Redesigning an antibody Fv against a Streptomyces ANTAR domain

The target is an ANTAR domain-containing protein from an unclassified Streptomyces; ANTAR domains are best known as RNA-binding modules in bacterial gene regulation. The binder is an antibody Fv, with a heavy chain (HC) and a light chain (LC). Everything below, structures and outcomes alike, is computed; no binding has been measured in an assay.

Target sequence: MDRSRSTAPARGEAPASPGGAGPARRIGELRREARRLQEALVSHAVVDQATGVIITLGALRPDEGLEVLRSVSRRTGRALADVARLIVEWPSRDRLPDDVGPALRAALEEAGGG

Starting Fv, the first incumbent: VH: EVKLVESGGGLVKPGGSLKLSCAASGFNIVYFYLSWIRQTPEKRLEWVATIDPFNGEKYYPDSVKGRFTISKDNARNTLYLQMSSLRSGDTALYYCTRVRVLVPGRPVWGQGTTVTVSS VL: DVLMTQTPLSLPVSLGDQASISCRSSQSLLSSNGNNRLEWYLQKPGQSPKLLIYKASNRFSGVPDRFSGSGSGTDFTLKISRVEAEDLGVYYCFQSLNGQMTFGSGTKLEIK

This is the structural model for those sequences.
């Protein structure tokens, strides 16, 4: 009946009883979800960057570039985002891993428009 | 505009050394096969060296292996050819070339730099 | 090393003639995915070489259809159905299989 007493400072929620663990558990869940969403956004950006490199390298259409990236992922067994990261880092490393370089060359040849 | 400009050619005595440079503009050399190809006075085209963009490996024909070294500086967007133990048969116009992986026959050629090996 | 033998070394023609140039390699140029790694270049006087044909038979962008390439494995042919003045120069075949690069010795296409 008396909800007005819970208007004591915003700290009035969730005592240490079983209900006291509810807000802390809820915050932990939201933080984990936020991290997953952030990781997904970073992965999309890296995939887009790698696709741009591939389009330029092969003079491809954008959809063809993404298919090359997917083909490299399939050929190497590496996750798409991991392949993308390797391609984005390629200029600073001066090379690709021994499985990725040949897979990229093969995938570009299959896309072979020109 | 995609462009390759060779430099460093000149007259050198047999047994001498020379380093050629190739400045690239309009593209990032890191992603491409880069090669040196020379044209002899008899108009023969001879491959001299290639550097592989995927693994950094360097390839040479037997005629120059052990005497010539291809290298690059990605930060300066520049390809090099270090030549040593030069012979009269190395006299040629030296071209720098770029080839895309997907379209290997779409080379970009510079104008060349002349190397003359003469006593 | 892969050797590339080109014949003839000189090919005198009249304008409008058909021209045929042969290239033979010491090893098969057929890659594991079924493509012949053979190209044809034309070098006009005072210019760098320009690509005409790649993968033995594919015309490069902007190359007139009077140019055609054929052959597979070790034997390849470039044909020009009707020679024009702009076609004069030196033709080279080229291979790049297995990290080696080899040009043919060249065929000079010139007016009789």
């Amino acid at each position: 009946m008396d909800r007005s007493r819970s208007t004591a400072p915003a700290r009035g929620e969730a005592p240490a009883s079983p209900g006291g663990a509810g807000p802390a558990r809820r915050i932990g869940e939201l933080r984990r979800e936020a991290r997953r969403l952030q990781e997904a956004l970073v992965s999309h950006a890296v995939v887009d960057q790698a696709t741009g490199v591939i389009i330029t390298l092969g003079a491809l259409r954008p959809d063809e570039g993404l298919e090359v990236l997917r083909s490299v992922s399939r050929r190497t067994g590496r996750a798409l985002a991991d392949v993308a990261r390797l391609i984005v880092e390629w200029p600073s490393r001066d090379r690709l891993p021994d499985d990725v370089g040949p897979a990229l060359r093969a995938a570009l040849e299959e896309a072979g428009g020109g | 505009e995609v462009k390759l400009v060779e430099s460093g050619g000149g007259l050198v005595k047999p047994g001498g050394s020379l380093k050629l440079s190739c400045a690239a503009s309009g593209f990032n050399i890191v992603y491409f096969y880069l090669s040196w190809i020379r044209q002899t006075p008899e108009k023969r085209l001879e491959w001299v060296a290639t550097i592989d963009p995927f693994n950094g490996e360097k390839y040479y024909p037997d005629s120059v292996k052990g005497r010539f070294t291809i290298s690059k500086d990605n930060a300066r967007n520049t390809l090099y050819l270090q030549m040593s133990s030069l012979r009269s048969g190395d006299t040629a116009l030296y071209y720098c070339t770029r080839v895309r992986v997907l379209v290997p026959g779409r080379p970009v050629w510079g104008q060349g730099t002349t190397v003359t090996v003469s006593s | 090393d892969v050797l590339m033998t080109q014949t003839p070394l000189s090919l005198p023609v009249s304008l409008g003639d058909q021209a045929s140039i042969s290239c033979r390699s010491s090893q098969s140029l057929l890659s594991s995915n079924g493509n012949n790694r053979l190209e044809w270049y034309l070098q006009k006087p005072g210019q760098s070489p320009k690509l005409l044909i790649y993968k033995a038979s594919n015309r490069f962008s902007g190359v007139p259809d009077r140019f055609s390439g054929s052959g597979s494995g070790t034997d390849f042919t470039l044909k020009i159905s009707r020679v024009e003045a702009e076609d004069l120069g030196v033709y080279y075949c080229f291979q790049s299989l297995n990290g080696q690069m080899t040009f043919g010795s060249g065929t000079k296409l010139e007016i009789k």

Residues are numbered sequentially along each chain, not by an antibody scheme. The modelled site is mostly helical and mixes greasy surface with charge. Target Trp90 and Pro91 meet HC Val30 and Tyr31, while HC Phe54 reaches Trp90, Gly101, Leu104 and Arg105. Target Arg105 also pairs with HC Asp52 in a salt bridge and hydrogen-bonds with HC Tyr33. HC Leu102 rests on target Leu108 and Glu109, and LC Asn33 hydrogen-bonds with Glu109. Each candidate below is compared with the incumbent, the best design so far.

1. The first candidate carries one mutation, LC Arg37Tyr in CDR-L1. The modelled interaction is essentially unchanged, so the incumbent stays. Arginine only grazes target Glu109, and tyrosine does the same. A side chain this marginal probably has little influence, whether charged or aromatic.

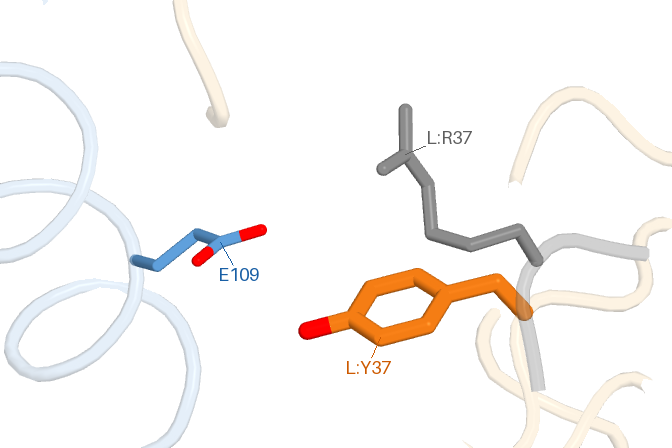
LC Arg37Tyr beside target Glu109, with the old side chain in gray, the new one in orange and the target in blue. The close-ups each come from a single predicted structure, whose polar contacts are dashed; the text follows the consensus of the predictions, so the two can differ.

2. Two neighbours in CDR-H2 change together: HC Pro53Val and HC Asn55Tyr. The pair is predicted to destabilize the complex severely, and the incumbent stays. In the incumbent, the backbones of Pro53 and Asn55 hydrogen-bond to target Trp90 and Arg95. The model of the double mutant is too uncertain to say what replaces those bonds, or which mutation does the damage.

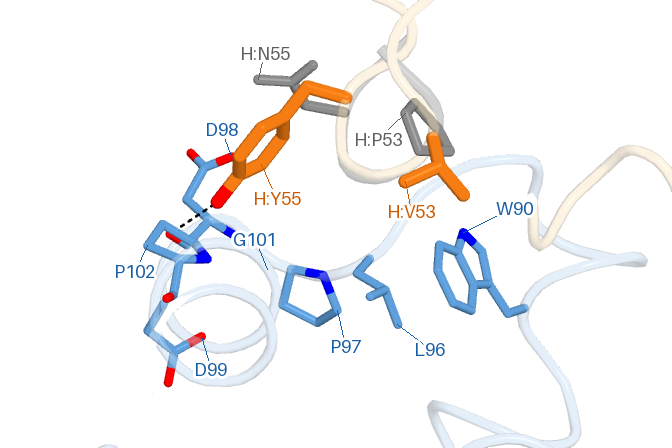
HC Pro53Val and Asn55Tyr, near target Trp90, Leu96 and Pro102.

3. This candidate combines HC Phe32Tyr in CDR-H1 with HC Val101Leu and HC Pro104Arg in CDR-H3. Together they are expected to help, and the design becomes the incumbent. None of the three original residues has a steady target contact. Now Tyr32 lies against target Leu57, and Arg104 forms a salt bridge with Glu64, though it also sits near the like-charged Arg61. Leu101 still has no steady partner. The new charge pairing may contribute, but the trial cannot divide the credit.

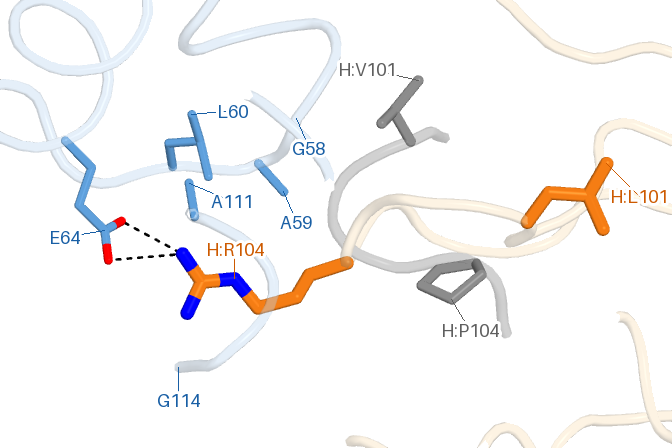
HC Val101Leu and Pro104Arg, near target Leu60 and Glu64, with the old binder laid onto the new pose.

4. A single mutation, HC Leu102Thr, swaps a greasy CDR-H3 side chain for a small polar one. The modelled interaction gets stronger, and threonine is carried forward. Leucine had made only slight contact with target Leu108, Glu109 and Gly112. The threonine side chain hydrogen-bonds to the backbone of Gly58 and also nestles against Gly58, Leu60 and Leu108. Nearby, Leu101 gains contact with Leu57 and Arg104 with Gly112, while Val30 loses Trp90 and Phe54 loses Leu108. A likely reason for the gain is that threonine is compact and can hydrogen-bond, which leucine's side chain cannot.

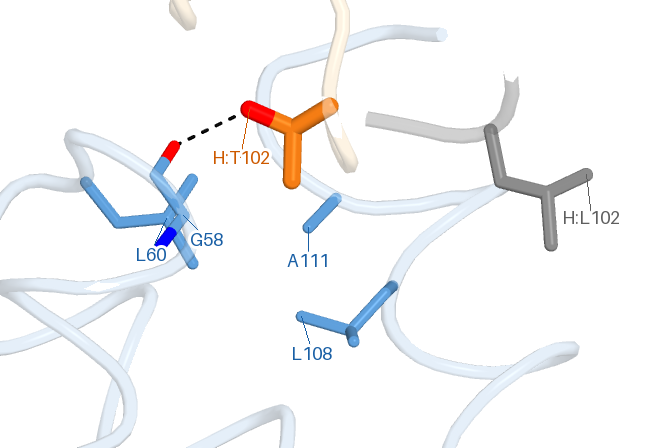
HC Leu102Thr at target Gly58, Leu60 and Leu108, with the old binder laid onto the new pose.

5. Three mutations arrive together: HC Pro53Ala, HC Phe54Ile and HC Gly105Ala. They are expected to hurt, and the incumbent stays. Ala53 gains a backbone hydrogen bond to target Trp90, and the backbone of residue 54 gains one with that of Leu96. Yet Ile54 gives up Leu104 while keeping Trp90, Leu96, Gly101 and Arg105. Residue 105 merely brushes Gly58 and Ala59 in both versions. The loss of phenylalanine's aromatic bulk could outweigh the new hydrogen bonds, but the mutations are not separated.

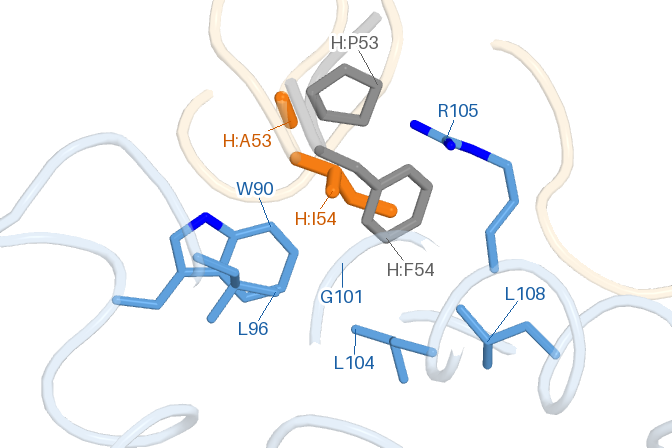
HC Pro53Ala and Phe54Ile, around target Trp90, Gly101 and Leu104.

6. Here HC Tyr31His in CDR-H1 joins HC Leu101Tyr and HC Arg104Gly in CDR-H3. The modelled interaction becomes much weaker, and the incumbent stays. His31 keeps target Val53, Leu57 and Trp90 but loses Pro91. Tyr101 drops the contacts that Leu101 made with Leu57 and Leu108. Gly104, with no side chain to carry charge, cannot keep the salt bridge to Glu64, and the unchanged Thr102 loses its hydrogen bond to Gly58. Any of the three mutations could be responsible.

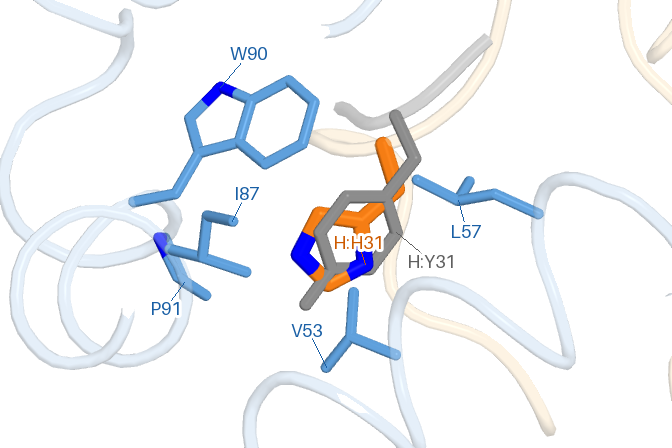
HC Tyr31His, facing target Val53, Leu57, Trp90 and Pro91.

7. HC Leu101Met and HC Thr102Pro are tried with LC Asn35Asp. The combination is predicted to destabilize the complex, and the incumbent stays. Met101 loses target Leu57 and Leu108. Pro102 swaps the Gly58, Leu60 and Leu108 contacts for one with Glu109, and its side chain has no group to replace threonine's hydrogen bond. LC residue 35 only skims Gly114 before and after, so the heavy-chain changes look the likelier cause.

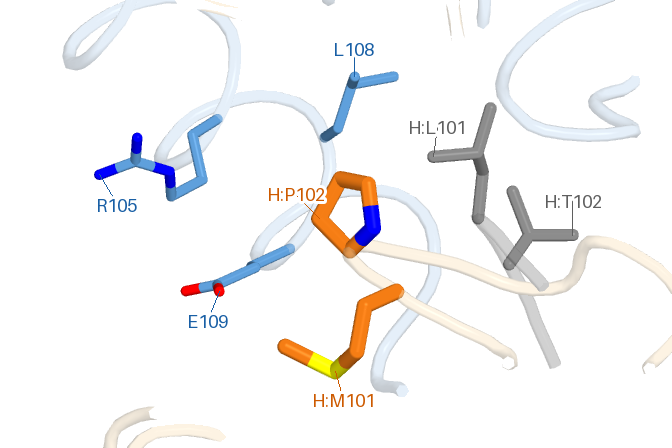
HC Leu101Met and Thr102Pro, near target Leu108 and Glu109, with the old binder laid onto the new pose.

8. One mutation falls in each chain: HC Tyr33Pro in CDR-H1 and LC Ser31Asp in CDR-L1. The modelled interaction gets stronger, and both are carried forward. The contacts do not readily explain this. Pro33 gives up tyrosine's hydrogen bond to target Arg105, and LC residue 31 has no steady target contact in either form. The one recorded gain is that Phe54 again reaches Leu108.

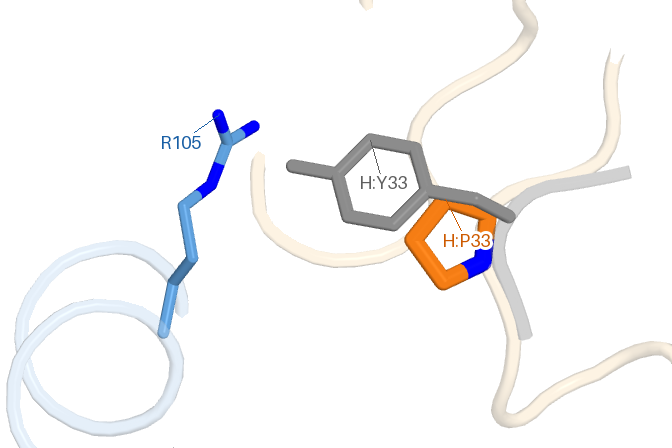
HC Tyr33Pro, next to target Arg105.

9. HC Thr102Tyr is tested alone. It is expected to hurt badly, and threonine stays. Tyr102 still touches target Gly58 and Leu108 and adds Leu57, but it loses the hydrogen bond to Gly58 and the contact with Leu60. Around it, Leu101 lets go of Leu57 and Leu108, and Arg104 of Ala59. Tyrosine is probably too large here, displacing its neighbours.

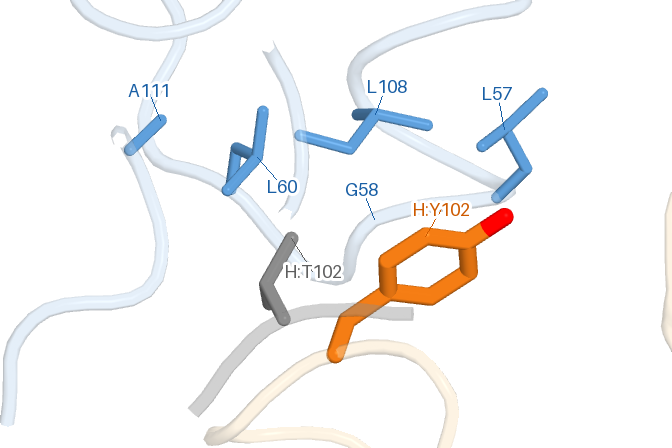
HC Thr102Tyr at target Leu57, Gly58, Leu60 and Leu108.

10. LC Asn33Lys puts a positive charge in CDR-L1. The modelled interaction stays about the same, so the incumbent is kept. Asparagine scarcely meets target Glu110, whereas lysine lies against it and forms a salt bridge. Opposite charges suit each other, yet no predicted benefit follows; one possibility is that this bond is too exposed to water to add much.

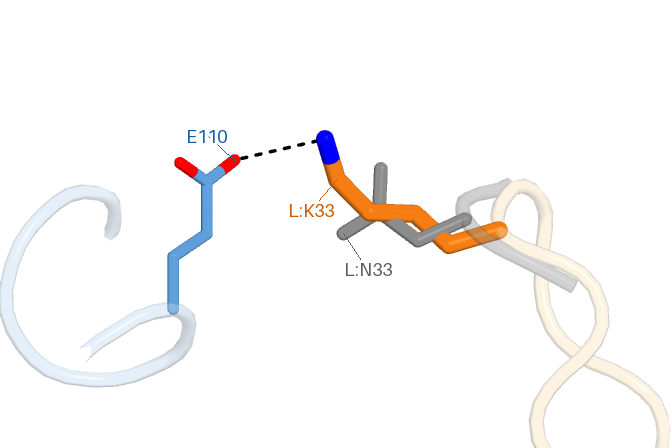
LC Asn33Lys, beside target Glu110.

11. HC Asn55Gln in CDR-H2 is combined with HC Leu101Gly and HC Val103Tyr in CDR-H3. The modelled interaction is far weaker, and the incumbent stays. Gln55 gains target Pro102, and Tyr103 trades Gly112 for Leu108. Gly101, lacking a side chain, loses Leu57 and Leu108. The whole pose shifts, and Thr102 loses its hydrogen bond to Gly58 while Arg104 gains one to the backbone of Ala111. The loss of leucine's greasy bulk may matter, but the blame is shared.

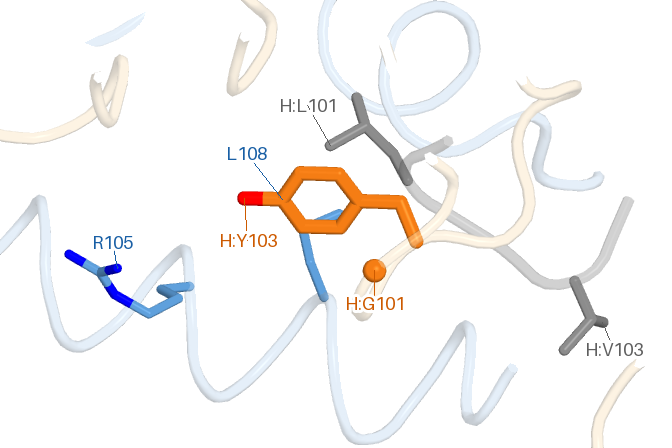
HC Leu101Gly and Val103Tyr, near target Leu108, with the old binder laid onto the new pose.

12. This candidate pairs HC Tyr31Phe with HC Asn55Pro. It is expected to hurt, and the incumbent stays. Phe31 keeps all of tyrosine's partners: target Val53, Leu57, Trp90 and Pro91. Residue 55 has no steady contact in either form, and the only listed loss is Phe54 against Leu108. The contacts therefore explain little, and the two mutations cannot be told apart.

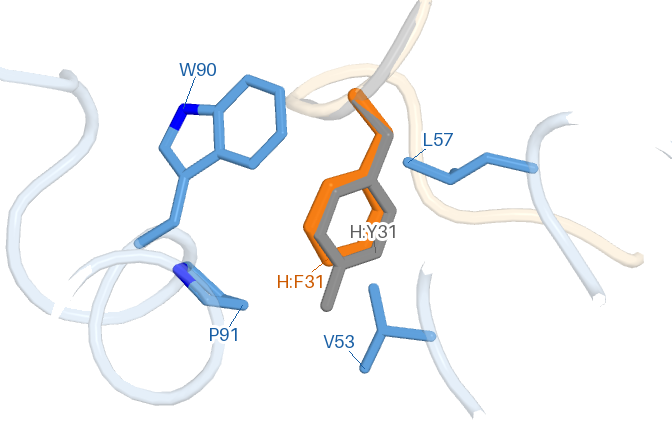
HC Tyr31Phe, against target Val53, Leu57, Trp90 and Pro91.

13. HC Leu101Met and HC Thr102Leu sit side by side in CDR-H3. The pair is predicted to destabilize the complex strongly, and the incumbent stays. Met101 merely grazes target Arg105, losing Leu57 and Leu108. Leu102 holds Leu108 but not Gly58 or Leu60, and Arg104 loses Leu60 and Gly112. As in candidate 4, leucine cannot supply threonine's side-chain hydrogen bond, a plausible part of the loss.

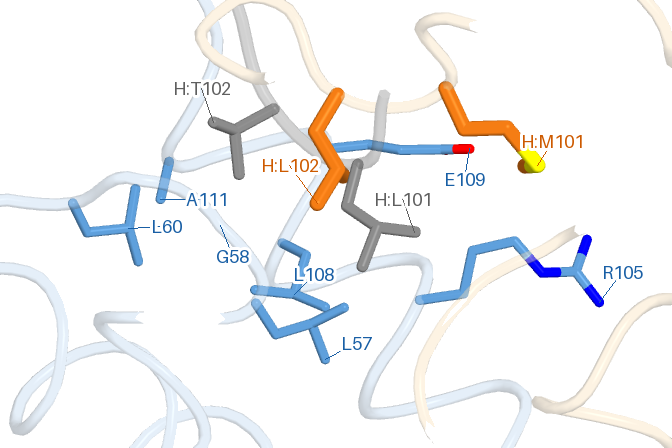
HC Leu101Met and Thr102Leu, around target Leu57, Gly58 and Leu108.

14. HC Asn28Tyr, HC Asp52Glu and HC Arg104Pro are made together. The modelled interaction weakens greatly, and the incumbent stays. Glu52 preserves the salt bridge to target Arg105, but Pro104, being uncharged, cannot keep the one to Glu64. Tyr28 loses a faint contact with Pro91. The pose shifts, taking Tyr32 off Leu57 and Leu101 off both Leu57 and Leu108. Losing the charge at 104 is a reasonable suspect, not an isolated cause.

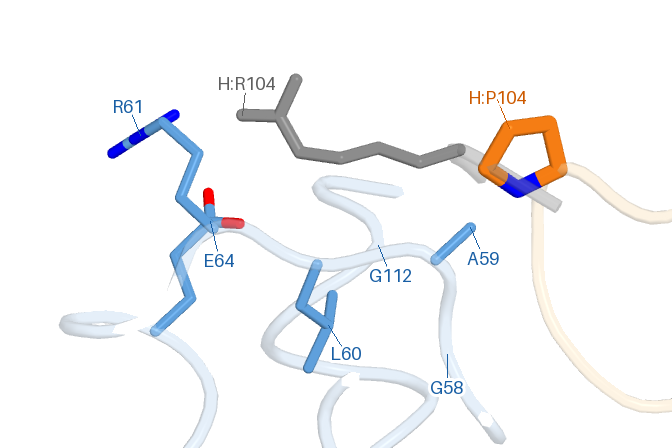
HC Arg104Pro, near target Ala59, Arg61 and Glu64.

The best design overall is the incumbent set by candidate 8, predicted to bind far better than the starting Fv. It carries HC Phe32Tyr, Tyr33Pro, Val101Leu, Leu102Thr and Pro104Arg, plus LC Ser31Asp.

Best design: VH: EVKLVESGGGLVKPGGSLKLSCAASGFNIVYYPLSWIRQTPEKRLEWVATIDPFNGEKYYPDSVKGRFTISKDNARNTLYLQMSSLRSGDTALYYCTRVRLTVRGRPVWGQGTTVTVSS VL: DVLMTQTPLSLPVSLGDQASISCRSSQSLLDSNGNNRLEWYLQKPGQSPKLLIYKASNRFSGVPDRFSGSGSGTDFTLKISRVEAEDLGVYYCFQSLNGQMTFGSGTKLEIK

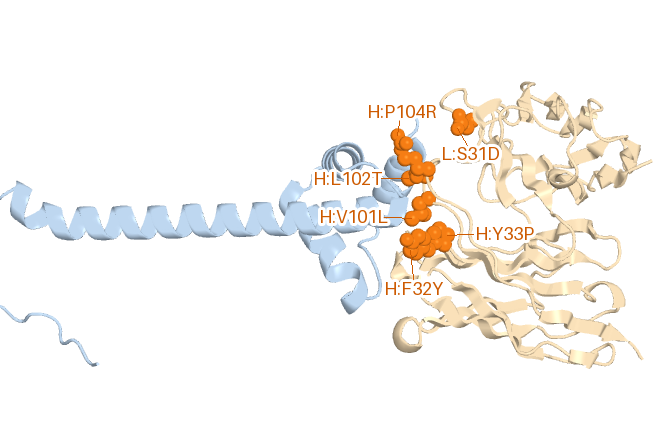
The whole final complex, with the target in pale blue, the binder in pale orange and the side chains that differ from the start as orange spheres.

What this target wants from a binder, according to the predictions, is a heavy chain that fits a greasy surface and places a few polar groups precisely. The clearest lesson is at HC 102, where threonine is favored beside target Gly58, Leu60 and Leu108: it beats leucine and tyrosine in single swaps, and proline fares no better in a combination. At HC 101, leucine suits target Leu57 and Leu108; methionine, tyrosine and glycine all appear in weaker designs, though never alone. At HC 104, arginine can pair with Glu64, and the designs that replace it with glycine or proline do worse, again alongside other mutations.

More tentatively, the predictions favor keeping tyrosine at HC 31 and a large aromatic at HC 54, both against the surface around Trp90. An acid at HC 52 answers Arg105; glutamate keeps that bond too, but its effect alone is unknown. Replacements at HC 55 have appeared only in weaker combinations, so caution is sensible there. LC 33 and 37 tolerate change without predicted gain. What to avoid, above all, is bulk at HC 102, and trusting a new contact to mean a better binder.